Redesigning a nanobody against a putative divalent-cation tolerance protein from Dinoroseobacter

An arginine stood out on the target, a long, positively charged side chain beside a mostly helical patch of alanines and leucines. The target was a putative divalent-cation tolerance protein from Dinoroseobacter, possibly just one domain of it, and the binder was a 113-residue nanobody. Every structure and binding effect described here was a computed prediction, not a measurement.

Target sequence: MTEALAPETPLHLSVTCPDVETAKLLGRRALSARLVACANVLPGVSSLYWWQGTLCEDAEVLLSFKTLERHRTALAALIAQGHPYELPAITWIPVAMSDDLVAWITAETEG

Starting nanobody: QVQLQESGGGLVQPGGSLRLSCAASGTLSDRLYLGWYRQAPGKERELVASIIRDGFLDYAESVEGRFTISRDNVKNTLYLQMNSLKPEDTAMYYCRDEETGSWGQGTQVTVSS

This is the structural model for those sequences.
Amino acid sequence: MTEALAPETPLHLSVTCPDVETAKLLGRRALSARLVACANVLPGVSSLYWWQGTLCEDAEVLLSFKTLERHRTALAALIAQGHPYELPAITWIPVAMSDDLVAWITAETEG
Amino acid sequence: QVQLQESGGGLVQPGGSLRLSCAASGTLSDRLYLGWYRQAPGKERELVASIIRDGFLDYAESVEGRFTISRDNVKNTLYLQMNSLKPEDTAMYYCRDEETGSWGQGTQVTVSS
Repeated sequence: MTEALAPETPLHLSVTCPDVETAKLLGRRALSARLVACANVLPGVSSLYWWQGTLCEDAEVLLSFKTLERHRTALAALIAQGHPYELPAITWIPVAMSDDLVAWITAETEG
Repeated sequence: QVQLQESGGGLVQPGGSLRLSCAASGTLSDRLYLGWYRQAPGKERELVASIIRDGFLDYAESVEGRFTISRDNVKNTLYLQMNSLKPEDTAMYYCRDEETGSWGQGTQVTVSS
């Protein structure tokens, strides 16, 4: 049984992007919408995967956010809408954080 | 599961105005991300406007300055105020819950000279 996350649960939500410009654009949109407290942009990712029987390798950029579970669905939808891929690899994990960091994330995502 | 129903469409002359409403059912008062789309005959459905939470608004270039998206969270209703209407705005208009992908039934807007 998958356990539902409480709305205040802090999350890291991540997606790979084709380049830094795309990652920053999506990051700025998420910040402007107050769905995240922070966006980290990490270039230098080598993505290896199978596509239609061919092993592919692409250079990508990792975009990662700090947010709360209550914002996850809207954030994922916003990223998907603006993302150049048909199926962007949007993933998230719950994360333990200090009380002060959670308070900061909460305040920055209150709208 | 959300259910959406649009209303407010109709026939209007160029330069006129209409306000579309989209009523939502269920537990949608917490929905953060909603949008209006339109589909003209023979064309693909396109995003017209979207709204997140406290008024993070995004508009298609073709309607910017003329259309205004808004929401009333007490009534659980999404609005699209359409001003300075042009014949090219003629289309079936749909509201969408962007988080679930759910669509309304659509309401026809016809702008004719």

Numbering runs sequentially along each chain, without an antibody scheme. That arginine, target R29, formed a salt bridge with the nanobody's D58 in CDR2. In the same loop, I52 lay against target A33, L35 and L78, F56 covered target S32 and A33, and R53 hydrogen-bonded to the target backbone at A33, R34 and T109. In CDR1, L32 touched target A74, while Y33 rested on target A74, A77 and L78 and hydrogen-bonded to Q81. E99 in CDR3 leaned on target T73 and A74.

All changes were in the nanobody. Each mutant was compared with the parent, meaning the best design up to that point.

The first mutant, L32→V/E99→L, came out far behind in the prediction. Both original residues had touched target A74, and E99 also reached T73, but the mutant could not be placed reliably on the target. Shortening one side chain and removing the other's charge may have disturbed this edge of the interface, though their effects could not be separated.

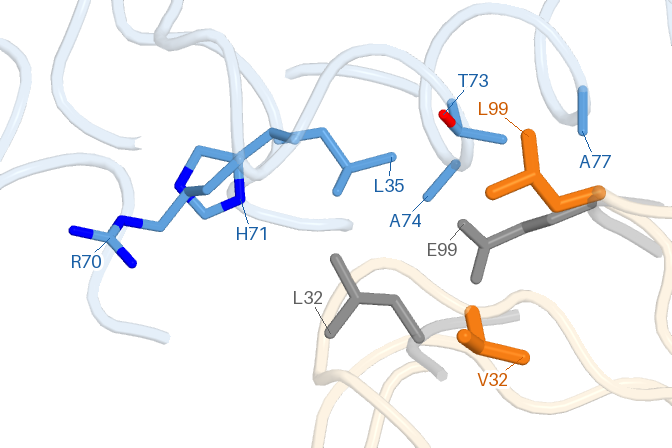
L32→V/E99→L laid onto the parent's pose near target T73 and A74, with old side chains gray, new ones orange and target residues blue. The close-ups each come from a single predicted structure, whose polar contacts are dashed; some don't hold up in repeat predictions, and the text doesn't count them.

I52→V/E98→L was predicted to bind better and became the parent. In CDR2, valine kept the contacts with target A33 and L35 and gave up L78. In CDR3, leucine only grazed target A77 and Q81, as glutamate had. A smaller residue 52 may have fitted more comfortably, or an uncharged residue 98 may have suited the nearby helix, but neither was tested alone.

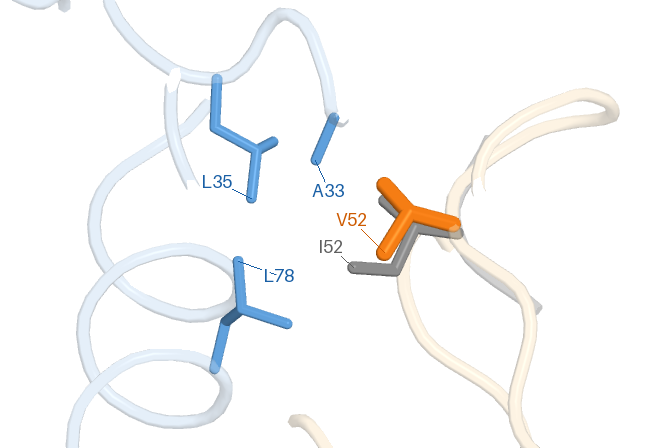
I52→V beside target A33, L35 and L78.

With Y33→R/R53→K, predicted binding was sharply reduced, and no dependable complex emerged. In the parent, Y33 covered target A74, A77 and L78, while R53 made its three backbone hydrogen bonds, added one to target H71 and touched G111. The mutant put a charge where a ring had met nonpolar surface and offered fewer hydrogen-bond donors at 53. Either could have been costly.

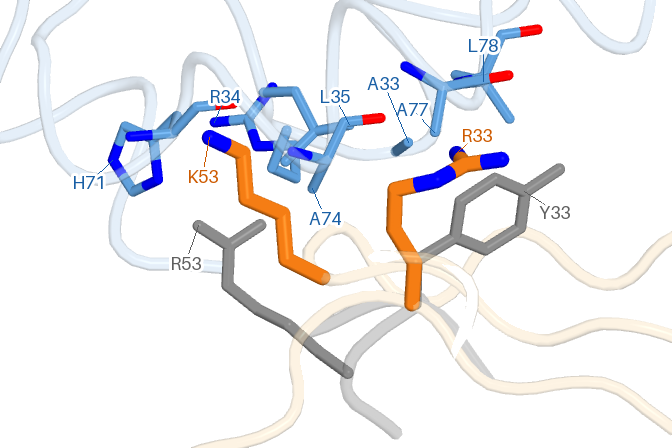
Y33→R/R53→K laid onto the parent's pose, near target A33, R34, H71, A74, A77 and L78.

F56→I was predicted to destabilize the complex severely. The phenylalanine had spread over target R29, S32 and A33, and with isoleucine the binding position became uncertain. Hydrophobicity alone was evidently not enough. Isoleucine branches right next to the backbone, which may have been the wrong shape for this surface.

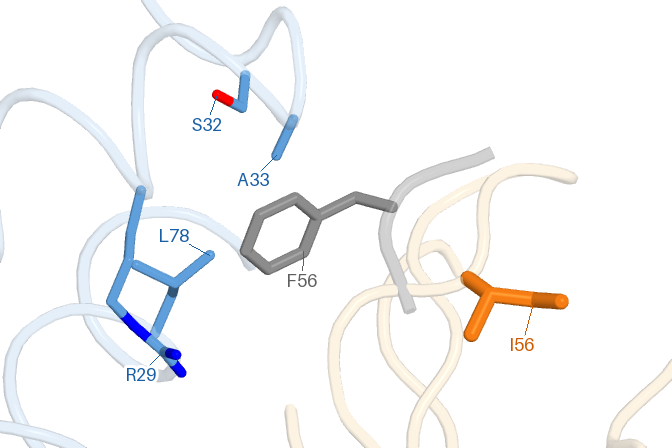
F56→I near target R29, S32, A33 and L78.

Y33→R/E99→Y also fell far behind in the prediction, with no trustworthy placement. It replaced the ring on target A74, A77 and L78 and put a bulkier residue where E99 had met target T73 and A74. Both mutants containing arginine at 33 had now fared badly, consistent with a poor match between charge and nonpolar surface, although each carried a second change.

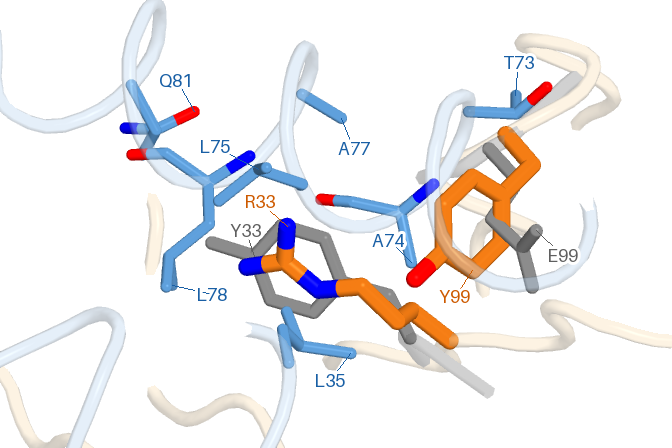
Y33→R/E99→Y laid onto the parent's pose, beside target T73, A74, A77 and L78.

Predicted binding improved with G55→S/G101→K, and both changes were carried forward. Neither position, in CDR2 and CDR3 respectively, touched the target consistently before or after, so the contacts did not explain the gain. Replacing glycine can restrict a loop's flexibility, but that was only a possibility here.

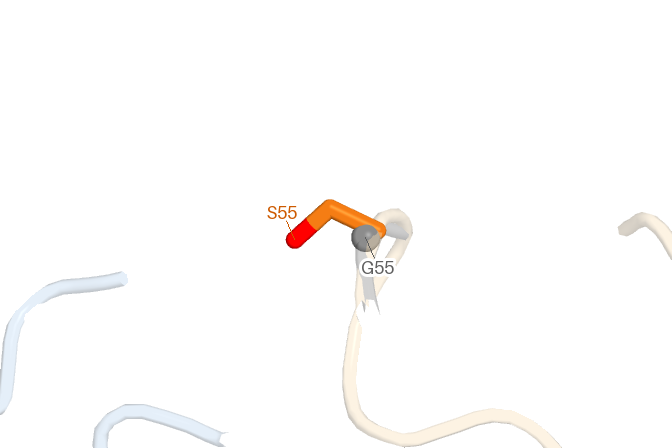
G55→S, with no target residue close enough to be drawn.

D58→E came out ahead in the prediction and became the next parent. The salt bridge to target R29 was present with either residue. Glutamate carries the same charge on a side chain one carbon longer, so it plausibly met the arginine at a more comfortable distance or angle.

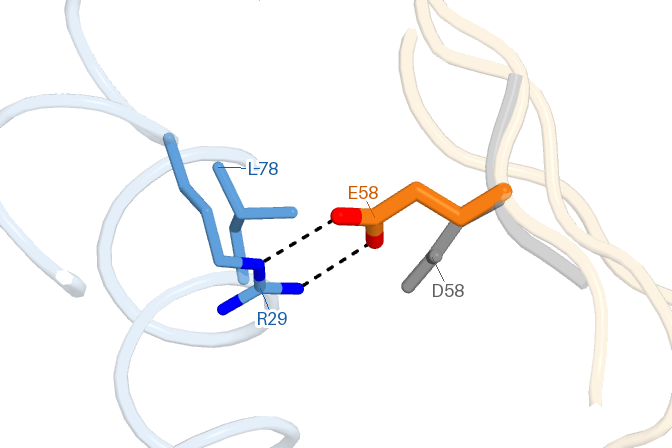
D58→E with target R29 and L78.

Y33→F was predicted to bind worse. Phenylalanine still lay against target A77 and L78 but no longer reached A74. Since only the hydroxyl was removed, that group apparently helped position or extend the side chain, even though Y33 showed no hydrogen bond to the target in this parent.

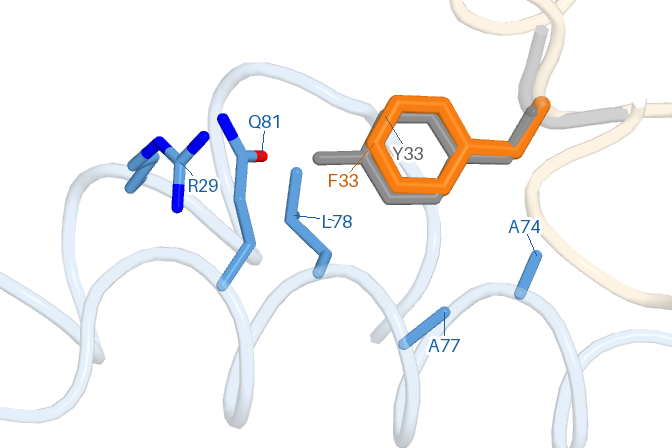
Y33→F among target A74, A77, L78 and Q81.

F56→P brought a large reduction in predicted binding, and the nanobody had no convincing position on the target. Proline could hardly cover target R29, S32 and A33 as the phenyl ring had, and its constrained backbone may also have distorted CDR2.

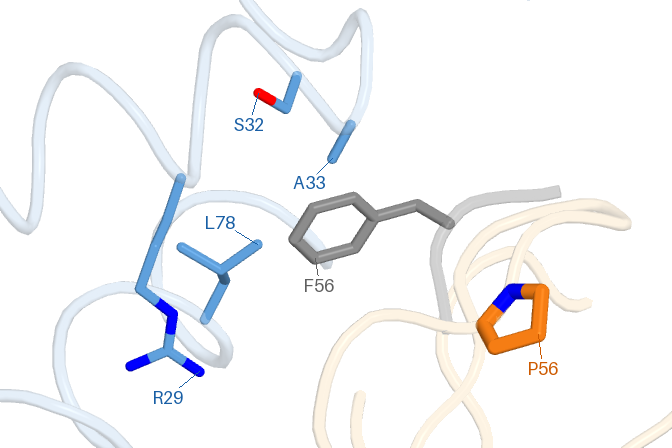
F56→P near target R29, S32 and A33.

V52→G/R53→S was predicted to bind far worse, again without a reliable complex. Glycine removed the side chain resting on target A33 and L35, and serine was probably too short for the hydrogen bonds R53 had made. Together they stripped much of the contact surface from CDR2.

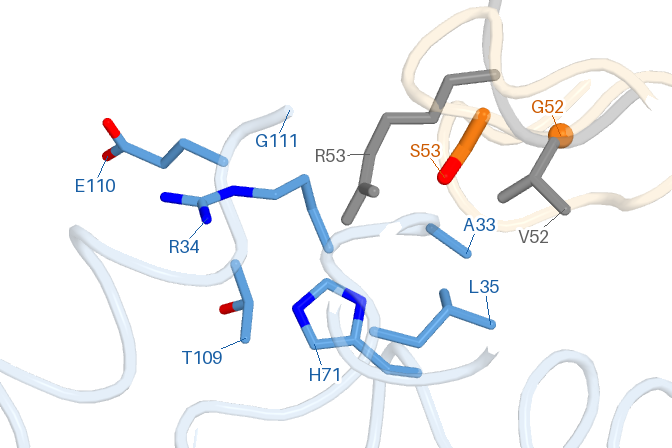
V52→G/R53→S laid onto the parent's pose, near target A33, R34, L35, H71 and T109.

For Y33→F/R53→Y, the prediction was strong destabilization, with the binding mode left unresolved. Y33→F alone had cost less and kept a defined interface, which implicated the tyrosine at 53, at least in this combination. A rigid ring with one hydroxyl seemed a poor substitute for an arginine reaching target H71 and three backbone sites.

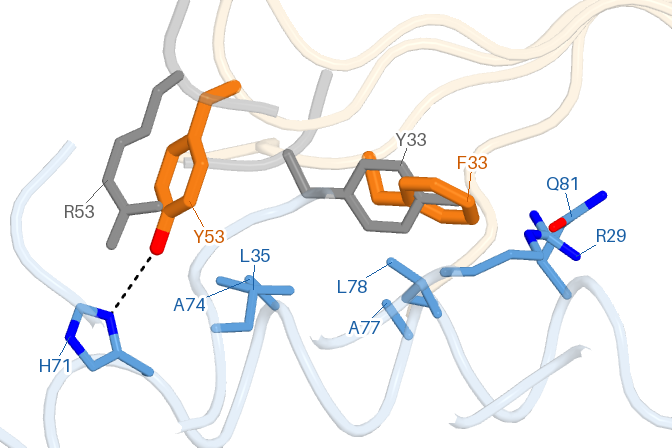
Y33→F/R53→Y near target L35, H71, A74, A77 and L78.

Y33→M/F56→T ended far behind the parent in the prediction. Methionine touched target A77, L78 and Q81 but missed A74, and threonine held none of the contacts F56 had made. The interface also shifted: nanobody S50 gained a hydrogen bond to target Q81 and nanobody L57 met target R29 and L78, while V52 lost target L35 and R53 lost target H71. The new contacts apparently did not make up for the old.

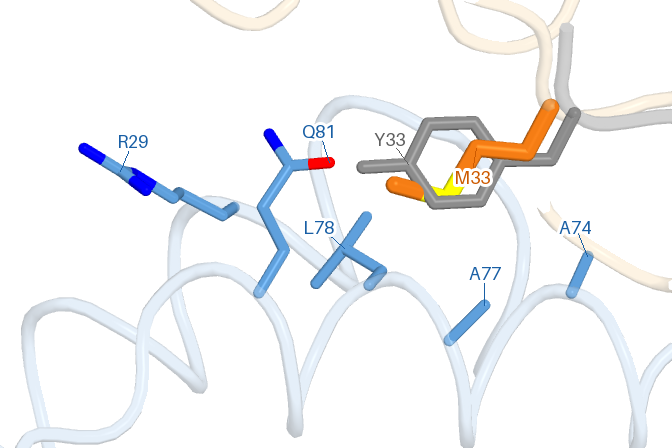
Y33→M beside target A74, A77, L78 and Q81.

R53→K/F56→L left predicted binding essentially unchanged, and the parent was kept. Lysine retained the backbone hydrogen bonds to target R34 and T109 but lost A33, H71 and G111. Leucine kept all three contacts of F56 and added target L78, while nanobody S55 picked up target A33. Gains may have offset losses. Leucine branches farther from the backbone than isoleucine or threonine, which could explain its fit. The tolerance of lysine here also cast more suspicion on Y33→R in the earlier Y33→R/R53→K mutant.

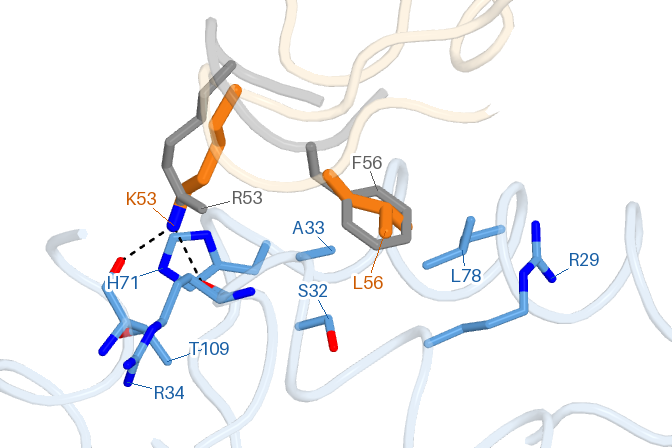
R53→K/F56→L among target R29, S32, A33, R34, L78 and T109.

V52→A reduced predicted binding. Valine had sat against target A33 and L35, whereas alanine merely brushed A33 and L78. Nanobody F56 gained a contact with target L78, but the smaller residue probably left the space underfilled.

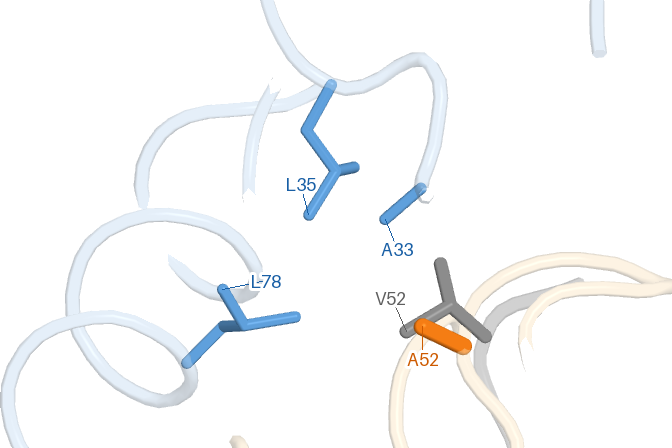
V52→A beside target A33, L35 and L78.

V52→L came out behind in the prediction too. Leucine kept target A33 and L35 and added L78, the same set the original isoleucine had touched. More contact was therefore not automatically better, and the space seemed best matched to valine's size.

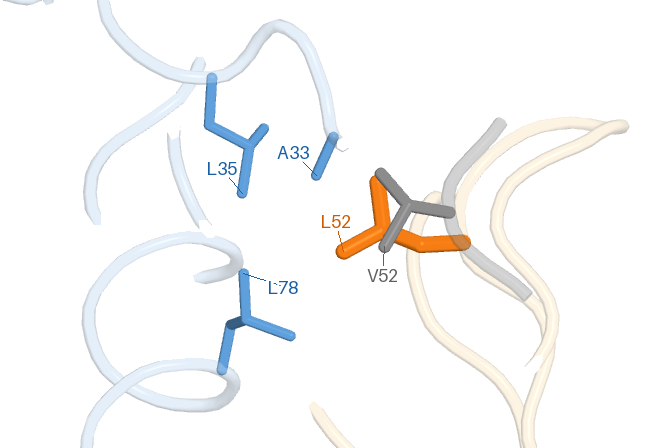
V52→L beside target A33, L35 and L78.

Y33→Q/F56→I was predicted to bind much worse and could not be positioned with confidence. It removed both the ring on target A74, A77 and L78 and the ring on target R29, S32 and A33. F56→I alone had done comparable damage, so little could be learned about the glutamine.

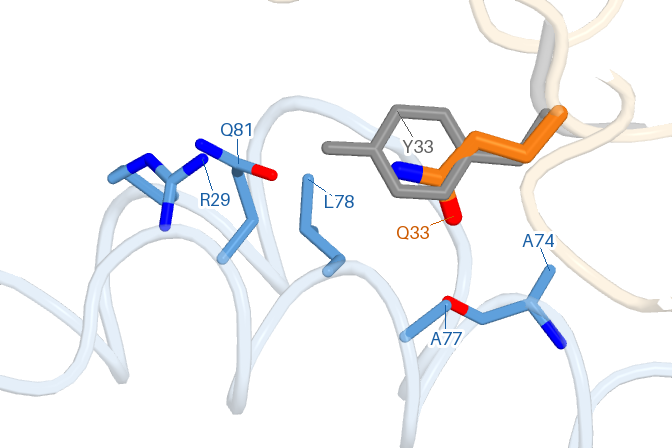
Y33→Q laid onto the parent's pose, near target A74, A77, L78 and Q81.

The best design overall carried I52→V/G55→S/D58→E/E98→L/G101→K and came out far ahead of the start in the prediction. Its modelled interface was moderately confident and included two framework residues at target Q81, with Y37 forming a hydrogen bond and L47 lying against it.

Final nanobody: QVQLQESGGGLVQPGGSLRLSCAASGTLSDRLYLGWYRQAPGKERELVASIVRDSFLEYAESVEGRFTISRDNVKNTLYLQMNSLKPEDTAMYYCRDLETKSWGQGTQVTVSS

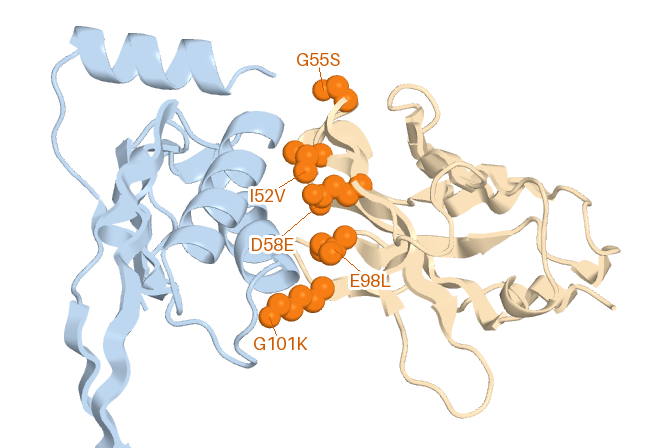
The whole final complex, with the target pale blue, the nanobody pale orange and side chains that differ from the start as orange spheres.

For this target, the predictions favored an interface led by CDR2. They preferred glutamate at 58 opposite target R29, valine at 52 against target A33 and L35, and a long, positive hydrogen-bond donor at 53 for the target backbone around R34 and T109. Position 56 needed a hydrophobic side chain covering target R29, S32 and A33. Phenylalanine served there, and leucine was tolerated together with lysine at 53. On the helix bearing target A74, A77 and L78, tyrosine was the favored residue at 33, with L32 and E99 best left in place on the limited evidence of paired changes.

The predictions argued against isoleucine or proline at 56, alanine or leucine at 52, and removing the hydroxyl at 33. Less certainly, since these came only in pairs, they also disfavored arginine or methionine at 33, serine or tyrosine at 53, glycine at 52 and threonine at 56.